# A nanobody on the helix and strands of an acylphosphatase

The surface this nanobody covers is a helix and the neighboring strands of an acylphosphatase from a Spirochaetaceae bacterium. All structures and binding effects described here are computed, and none is measured.

Target sequence: MDEKPVKAFTATVTGRVQGVGFRFSTQRKAKELGLSGFVQNRMDGAVRVVAEGNPEALSLLATWLSKGPPGAFVRNVHIENHQPHGSYNGFTVEF

Starting nanobody: EVQLVESGGGLVQPGGSLRLSCAASGRTSGVKVMGWFRQAPGKGRELVASILLKFGLTYYPDSVEGRFTISRDNAKRMVYLQMNSLRAEDTAVYYCAASRSPHLRLGYDYWGQGTQVTVSS

Predicted complex (target, then binder):
């Protein structure tokens, strides 16, 4: 039996991160990495990312979030580790 | 290069706790991940905790999850391993390790000398 570990985090990305294509770029990167979950804008101007999957892929996504797409200015990425939800279908943009 | 020095090992009763410390020095810029490995006599080294230093993303294998907690103090270039609910099977030499790659479970190039943890009645 070949069990791959599944882990999860929630990232809060702060800075000039809304209105710059951040959510779409995050979805693209997460799909590239094989991660499930979602990304959404928060009312306080932050971007929230929930991701589940392979620990190495999660580390690569966290690293990418610190840069974001062209036009973004990321001040901070705050990560909370948690247990996977397990029911996400792919990686979606939530509005 | 990167030097890693562990401390905090010792003898403890089953059910007890210990906190290990690892100090990193030398060319630490570019170190992205630190972790703790252990090696019992006659066995290979196994990862028990790792942390992506910049963001705090952690990994634990099932054998220690809920009992062991890795943490870091980036300003002091320190990582810690809090070990709770210790069992005889946790007896091993514990090594601090570091990596310049962002991978949590592999790519560890720098190693400390180890600190002995013994869980015994």
């Amino acid at each position: 039996m070949d069990e791959k570990p599944v882990k999860a985090f929630t990232a809060t990305v702060t800075g000039r991160v809304q209105g710059v294509g951040f959510r779409f770029s995050t979805q693209r990167k997460a799909k590239e990495l094989g991660l499930s979950g979602f990304v959404q804008n928060r009312m306080d101007g932050a971007v929230r990312v929930v991701a589940e999957g392979n620990p190495e892929a999660l580390s690569l996504l966290a690293t990418w979030l610190s840069k974001g797409p062209p036009g973004a200015f990321v001040r901070n990425v705050h990560i909370e580790n948690h247990q996977p939800h397990g029911s996400y279908n792919g990686f979606t943009v939530e509005f | 290069e990167v030097q890693l020095v562990e401390s905090g090992g010792g003898l403890v009763q089953p059910g007890g706790s210990l906190r290990l410390s690892c100090a990193a020095s030398g060319r630490t810029s570019g170190v992205k991940v630190m972790g703790w490995f252990r090696q019992a006599p006659g066995k290979g080294r196994e990862l028990v905790a790792s942390i992506l230093l910049k963001f705090g993303l952690t990994y634990y294998p099932d054998s220690v999850e809920g009992r062991f907690t890795i943490s870091r103090d980036n300003a002091k270039r320190m990582v810690y391993l809090q070990m709770n609910s210790l069992r005889a099977e946790d007896t091993a030499v514990y090594y601090c390790a570091a990596s310049r790659s962002p991978h949590l479970r592999l790519g560890y190039d720098y190693w400390g000398q180890g600190t002995q943890v013994t869980v015994s009645s």

Residues are numbered sequentially along each chain, without an antibody numbering scheme. The binder's CDR2 loop lies across the target helix and reaches strand residues Phe9, Val77, Ile79 and Asn81. Its CDR3 loop meets the start of the helix, around target Pro55 and Glu56. Each candidate makes one or two replacements in the running best, initially the starting nanobody.

## The tip of CDR2

Binder Phe55 rests against target Ala62, Thr63, Ser66, Val77 and Ile79, while binder Gly56 makes a backbone hydrogen bond to target Asn81. Would F55Y/G56A make the binder better?

Probably not; predicted binding looks about the same, and the pair is not kept. Tyr55 leaves target Thr63 and Ser66 but gains a backbone hydrogen bond to Asn81, which Ala56 only grazes. With CDR3 gaining contacts and binder Thr58 and Tyr59 losing some, the changes may simply cancel.

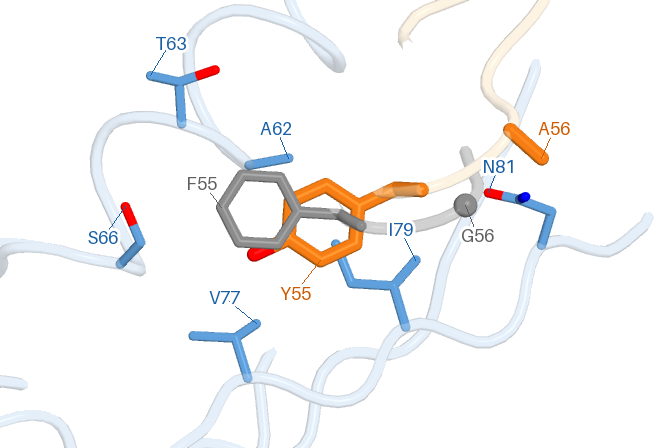
F55Y/G56A near target Ala62, Val77, Ile79 and Asn81, with old side chains gray, new ones orange and target residues blue. These views use one predicted model apiece and draw its polar contacts as dashes; the text follows the consensus of the predictions, so the two can differ.

## Around target Ser59

Binder Leu104, in CDR3, packs against target Pro55 and Ser59. Would the L104N variant bind less well than the running best?

Yes, far less well in the prediction, which finds no reliable binding arrangement. Asparagine is similar in size but polar, and probably makes a poor partner for the nonpolar proline ring.

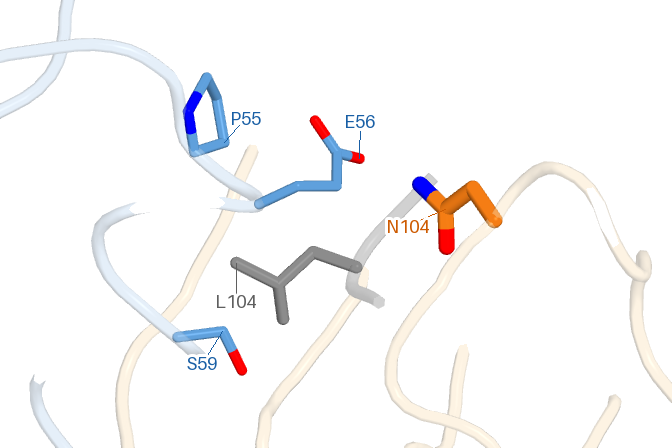
L104N, overlaid on the earlier pose, beside target Pro55, Glu56 and Ser59.

Binder Leu52, in CDR2, touches only target Ser59. Does the binder bind better with L52F?

No, it is predicted to bind much worse, and the model cannot place it with confidence. The space against the helix may be fitted to leucine's branched shape, leaving little room for a rigid ring.

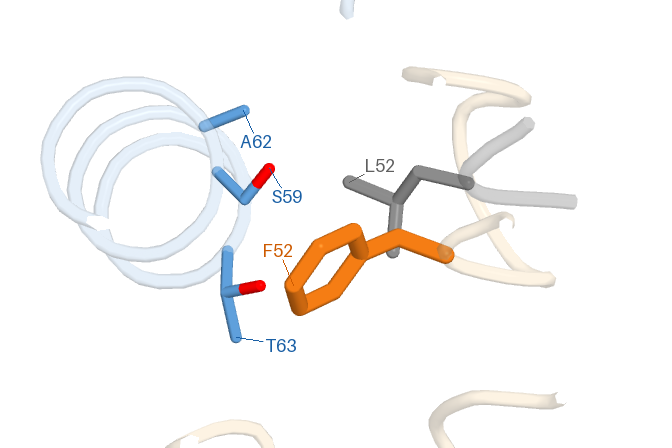
L52F beside target Ser59, Ala62 and Thr63.

Binder Lys32, in CDR1, has no lasting target contact, whereas binder Leu52 leans on target Ser59. Is K32N/L52Q deleterious to binding?

Yes, strongly so in the model, and no dependable complex emerges. A polar amide may be unable to supply leucine's packing, although Asn32 could also disturb the binder's loops.

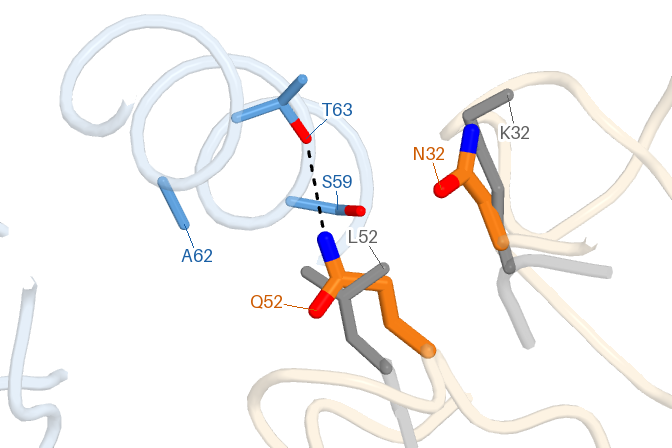
K32N/L52Q with target Ser59, Ala62 and Thr63.

Binder His103 lies against target Glu56, one helical turn from the Ser59 that binder Leu52 touches. Does L52N/H103Y undermine what the running best already does well?

Yes, predicted binding falls sharply and the placement becomes uncertain. Losing leucine's nonpolar surface is a plausible cause, but the effect of Tyr103 cannot be separated from it.

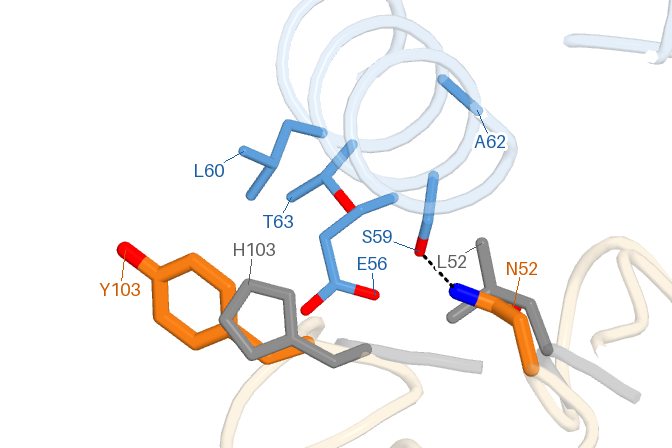
L52N/H103Y near target Glu56, Ser59, Leu60 and Thr63.

## CDR3 at target Glu56

Binder Arg105 packs against target Pro5, Pro55 and Glu56, and holds Glu56 through a salt bridge and a backbone hydrogen bond. Would R105F make the binder better?

Probably not; computed binding looks worse. Phe105 touches target Lys4 and Glu56 but makes neither polar link. Binder His103 picks up a hydrogen bond to Glu56 and binder Pro102 gains packing, while CDR2 loses contacts. A ring with no polar group seems a poor match for this acidic spot.

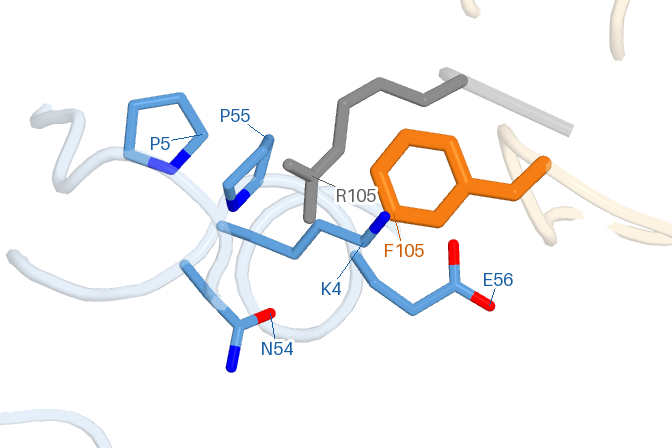
R105F among target Lys4, Pro5, Asn54, Pro55 and Glu56.

Binder Leu52 and Arg105 meet the target helix at Ser59 and Glu56, respectively. Would the L52H/R105N variant bind less well than the running best?

Yes, it is expected to bind far less well, with no convincing pose. Histidine puts a polar ring in leucine's place, and asparagine lacks arginine's reach and charge. Either could be responsible.

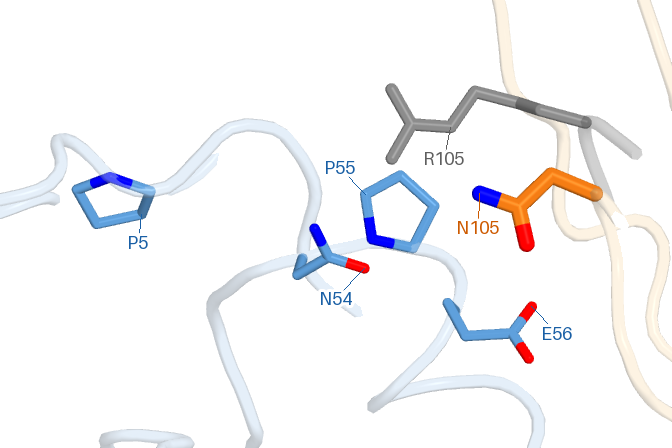
R105N, from L52H/R105N, near target Pro5, Asn54, Pro55 and Glu56.

The same two binder residues, with their contacts to target Ser59 and Glu56, change in the next candidate. Does the binder bind better with L52R/R105N?

No, the prediction is much worse, and the binder's position is unresolved. A long, charged arginine may fit badly at 52, though the loss of Arg105 again clouds the cause.

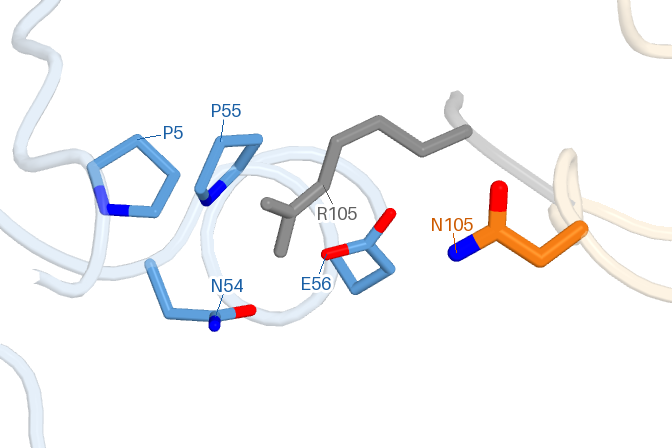
R105N, from L52R/R105N, overlaid on the earlier pose near target Asn54, Pro55 and Glu56.

## CDR2 between helix and strand

Binder Gly56 bonds to target Asn81 through its backbone, and binder Leu57 nestles against target Phe9, Leu58 and Ser59. Is G56N/L57T deleterious to binding?

Yes, severely in the computation, which yields no trustworthy complex. Threonine is shorter and more polar than leucine and may leave this largely hydrophobic patch poorly covered, but this candidate alone cannot assign the cause.

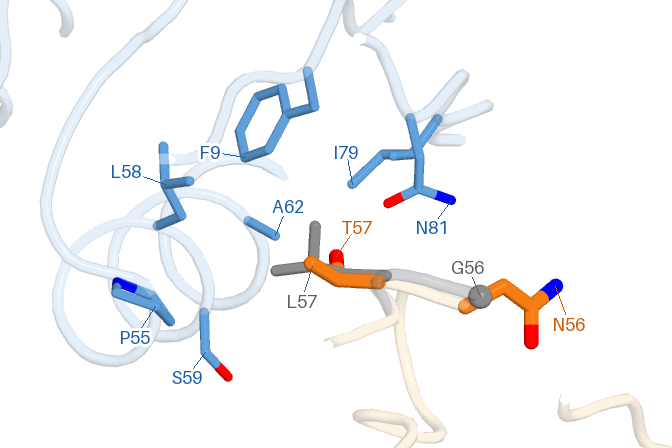
G56N/L57T, overlaid on the earlier pose, near target Phe9, Leu58, Ser59 and Asn81.

Binder Phe55 covers target Ala62, Val77 and Ile79 along with Thr63 and Ser66, and binder Leu57 covers the adjacent patch at target Phe9. Does F55R/L57T undermine what the running best already does well?

Yes, modelled binding is far poorer, with no settled pose. Two hydrophobic side chains become charged or polar at once, which probably strips much of CDR2's packing.

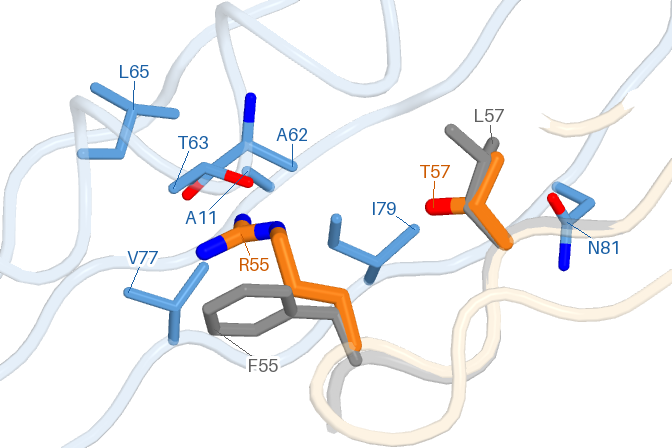
F55R/L57T, overlaid on the earlier pose, near target Ala62, Thr63, Val77 and Ile79.

Binder Gly56 offers only its backbone hydrogen bond to target Asn81. Would G56N alone make the binder better?

Probably, yes; predicted binding improves, and this candidate becomes the running best. Asn56 makes the same bond, so the contacts do not explain the gain. The result does point to Thr57 as the likely problem in G56N/L57T.

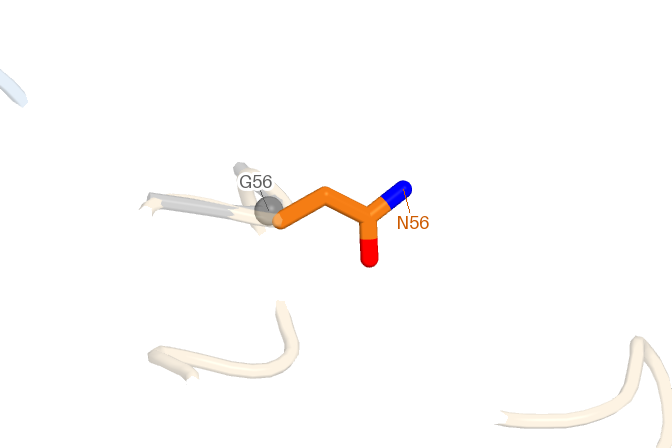
G56N, with no target residue near enough to be drawn.

Binder Leu57 still sits against target Phe9, Leu58 and Ser59. Would the L57Y variant bind less well than the running best?

Yes, far less well by prediction, and it cannot be positioned reliably. Tyrosine may be too bulky for a site that seems to suit a medium-sized aliphatic side chain.

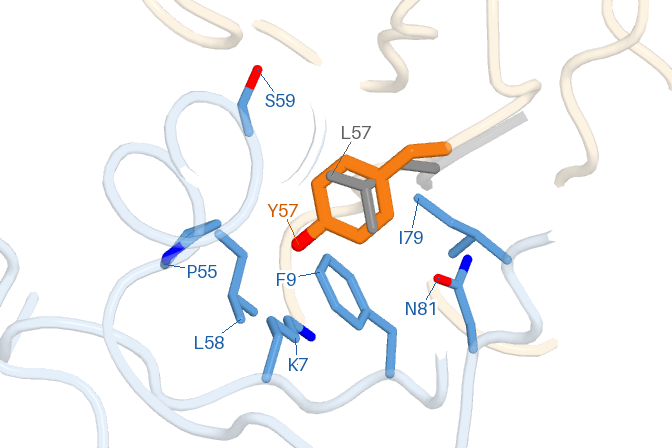
L57Y near target Phe9, Leu58, Ser59 and Ile79.

Binder Leu57 occupies that same patch, while binder His103 rests on target Glu56. Does the binder bind better with L57I/H103R?

Yes, it is predicted to bind better, and both replacements join Asn56 in the running best. Ile57 keeps leucine's three partners, and Arg103 only brushes Glu56. The binder shifts, gaining backbone hydrogen bonds from its Phe55 to target Asn81 and from its Leu104 to target Glu56, plus packing of its Pro102 on target Thr63. Binder Phe55 leaves target Thr63 and Ser66, and binder Thr58 releases target Asn81. The new seating may explain the gain, but neither replacement can be credited alone.

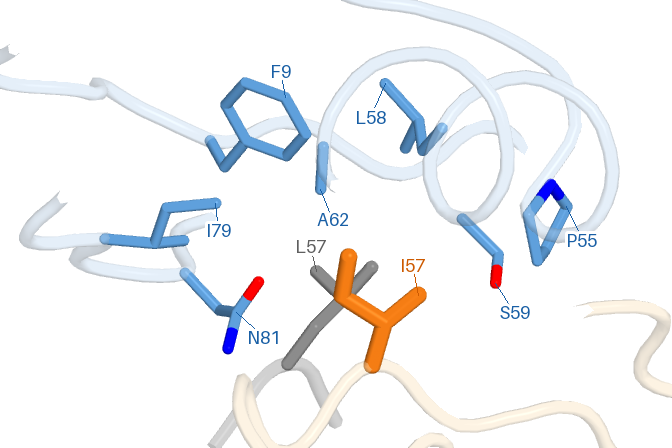
L57I, from L57I/H103R, beside target Phe9, Leu58 and Ser59.

Binder Ile57 now contacts target Phe9, Leu58 and Ser59, and binder Arg100, in CDR3, has no persistent target contact. Is I57L/R100D deleterious to binding?

Yes, the predicted loss is large. Leu57 keeps the same partners and Asp100 stays clear of the target, but the pose shifts. Binder Phe55 and Thr58 return to their earlier contacts, and binder Pro102 loses target Leu60 and Thr63. Since leucine is tolerated in earlier designs, the charge reversal may add to the damage, perhaps by reshaping CDR3 or repelling target Glu56.

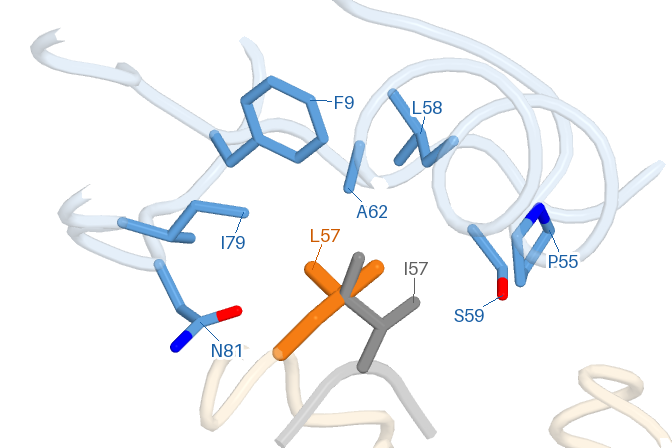
I57L, from I57L/R100D, beside target Phe9, Leu58 and Ser59.

## Both loops along the helix

Binder Leu52 packs against target Ser59, and binder Arg103 lightly touches target Glu56. Does L52Q/R103N undermine what the running best already does well?

Yes, expected binding drops steeply, with no credible arrangement. This fits the other candidates lacking Leu52, although removing a positive charge near Glu56 may contribute.

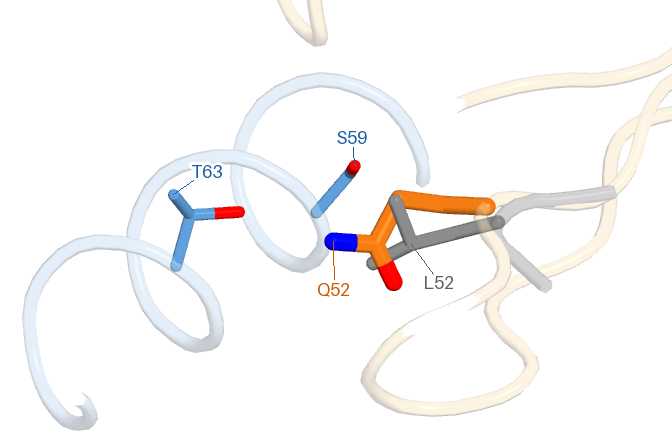
L52Q, from L52Q/R103N, overlaid on the earlier pose near target Ser59 and Thr63.

In the running best, binder Lys54 only grazes target Ser66, and binder Arg105 now has little contact with target Glu56. Would K54R/R105Y make the binder better?

Probably, yes; computed binding improves, and both are carried forward. Arg54 forms a hydrogen bond to Ser66. Tyr105 packs against Glu56, makes backbone-involving hydrogen bonds with it, and bonds to target Asn54 as well. Tyrosine's hydroxyl may supply what phenylalanine lacks, though the surrounding design differs and Arg54 could account for some or all of the gain.

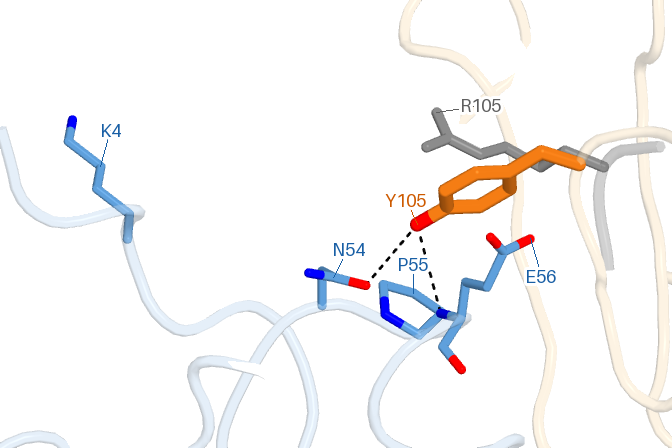
R105Y, from K54R/R105Y, near target Lys4, Asn54, Pro55 and Glu56.

Binder Ile57 rests against target Phe9 and Leu58. Binder Pro102 makes a backbone hydrogen bond to target Ser59 and packs against target Leu60 and Thr63. Would the I57V/P102Y variant bind less well than the running best?

Yes, the prediction is far weaker and gives no firm placement. Valine may underfill its site, while tyrosine adds bulk and removes proline's constraint on the loop. Their separate effects are unknown.

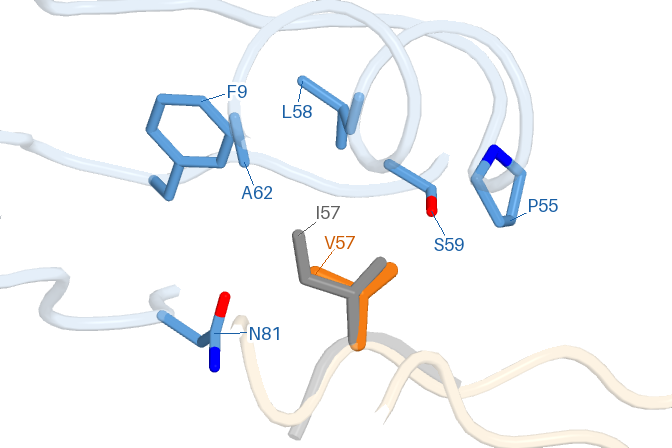
I57V, from I57V/P102Y, overlaid on the earlier pose near target Phe9, Leu58 and Ser59.

## The whole interface

The best design overall carries K54R/G56N/L57I/H103R/R105Y. It is predicted to bind far better than the starting nanobody, with a confidently modelled interface in which binder Arg103 forms a salt bridge to target Glu56.

Final nanobody: EVQLVESGGGLVQPGGSLRLSCAASGRTSGVKVMGWFRQAPGKGRELVASILLRFNITYYPDSVEGRFTISRDNAKRMVYLQMNSLRAEDTAVYYCAASRSPRLYLGYDYWGQGTQVTVSS

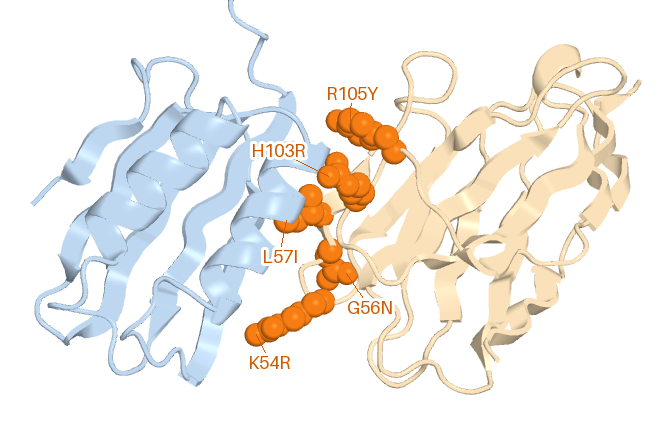
The final complex, with the target pale blue, the binder pale orange and side chains that differ from the start shown as orange spheres.

## What this target wants

The predictions favor a fitted nonpolar core: binder Leu52 against target Ser59, Leu104 against target Pro55, and an aromatic ring at binder 55 over target Ala62, Val77 and Ile79. Binder 57 needs leucine or isoleucine against target Phe9 and Leu58, with isoleucine in the best design, and Pro102 lies against the helix.

Around that core, they favor polar partners: binder Arg103 and Tyr105 at target Glu56, Arg54 at target Ser66, and Asn56 beside target Asn81. Of these, only Asn56 shows its benefit as a single replacement.

They argue against phenylalanine at binder 52 or 105, tyrosine at 57 and asparagine at 104. With less certainty, because the evidence comes from paired replacements, they also disfavor polar residues at 52, shorter ones at 57, arginine at 55, aspartate at 100 and giving up Pro102.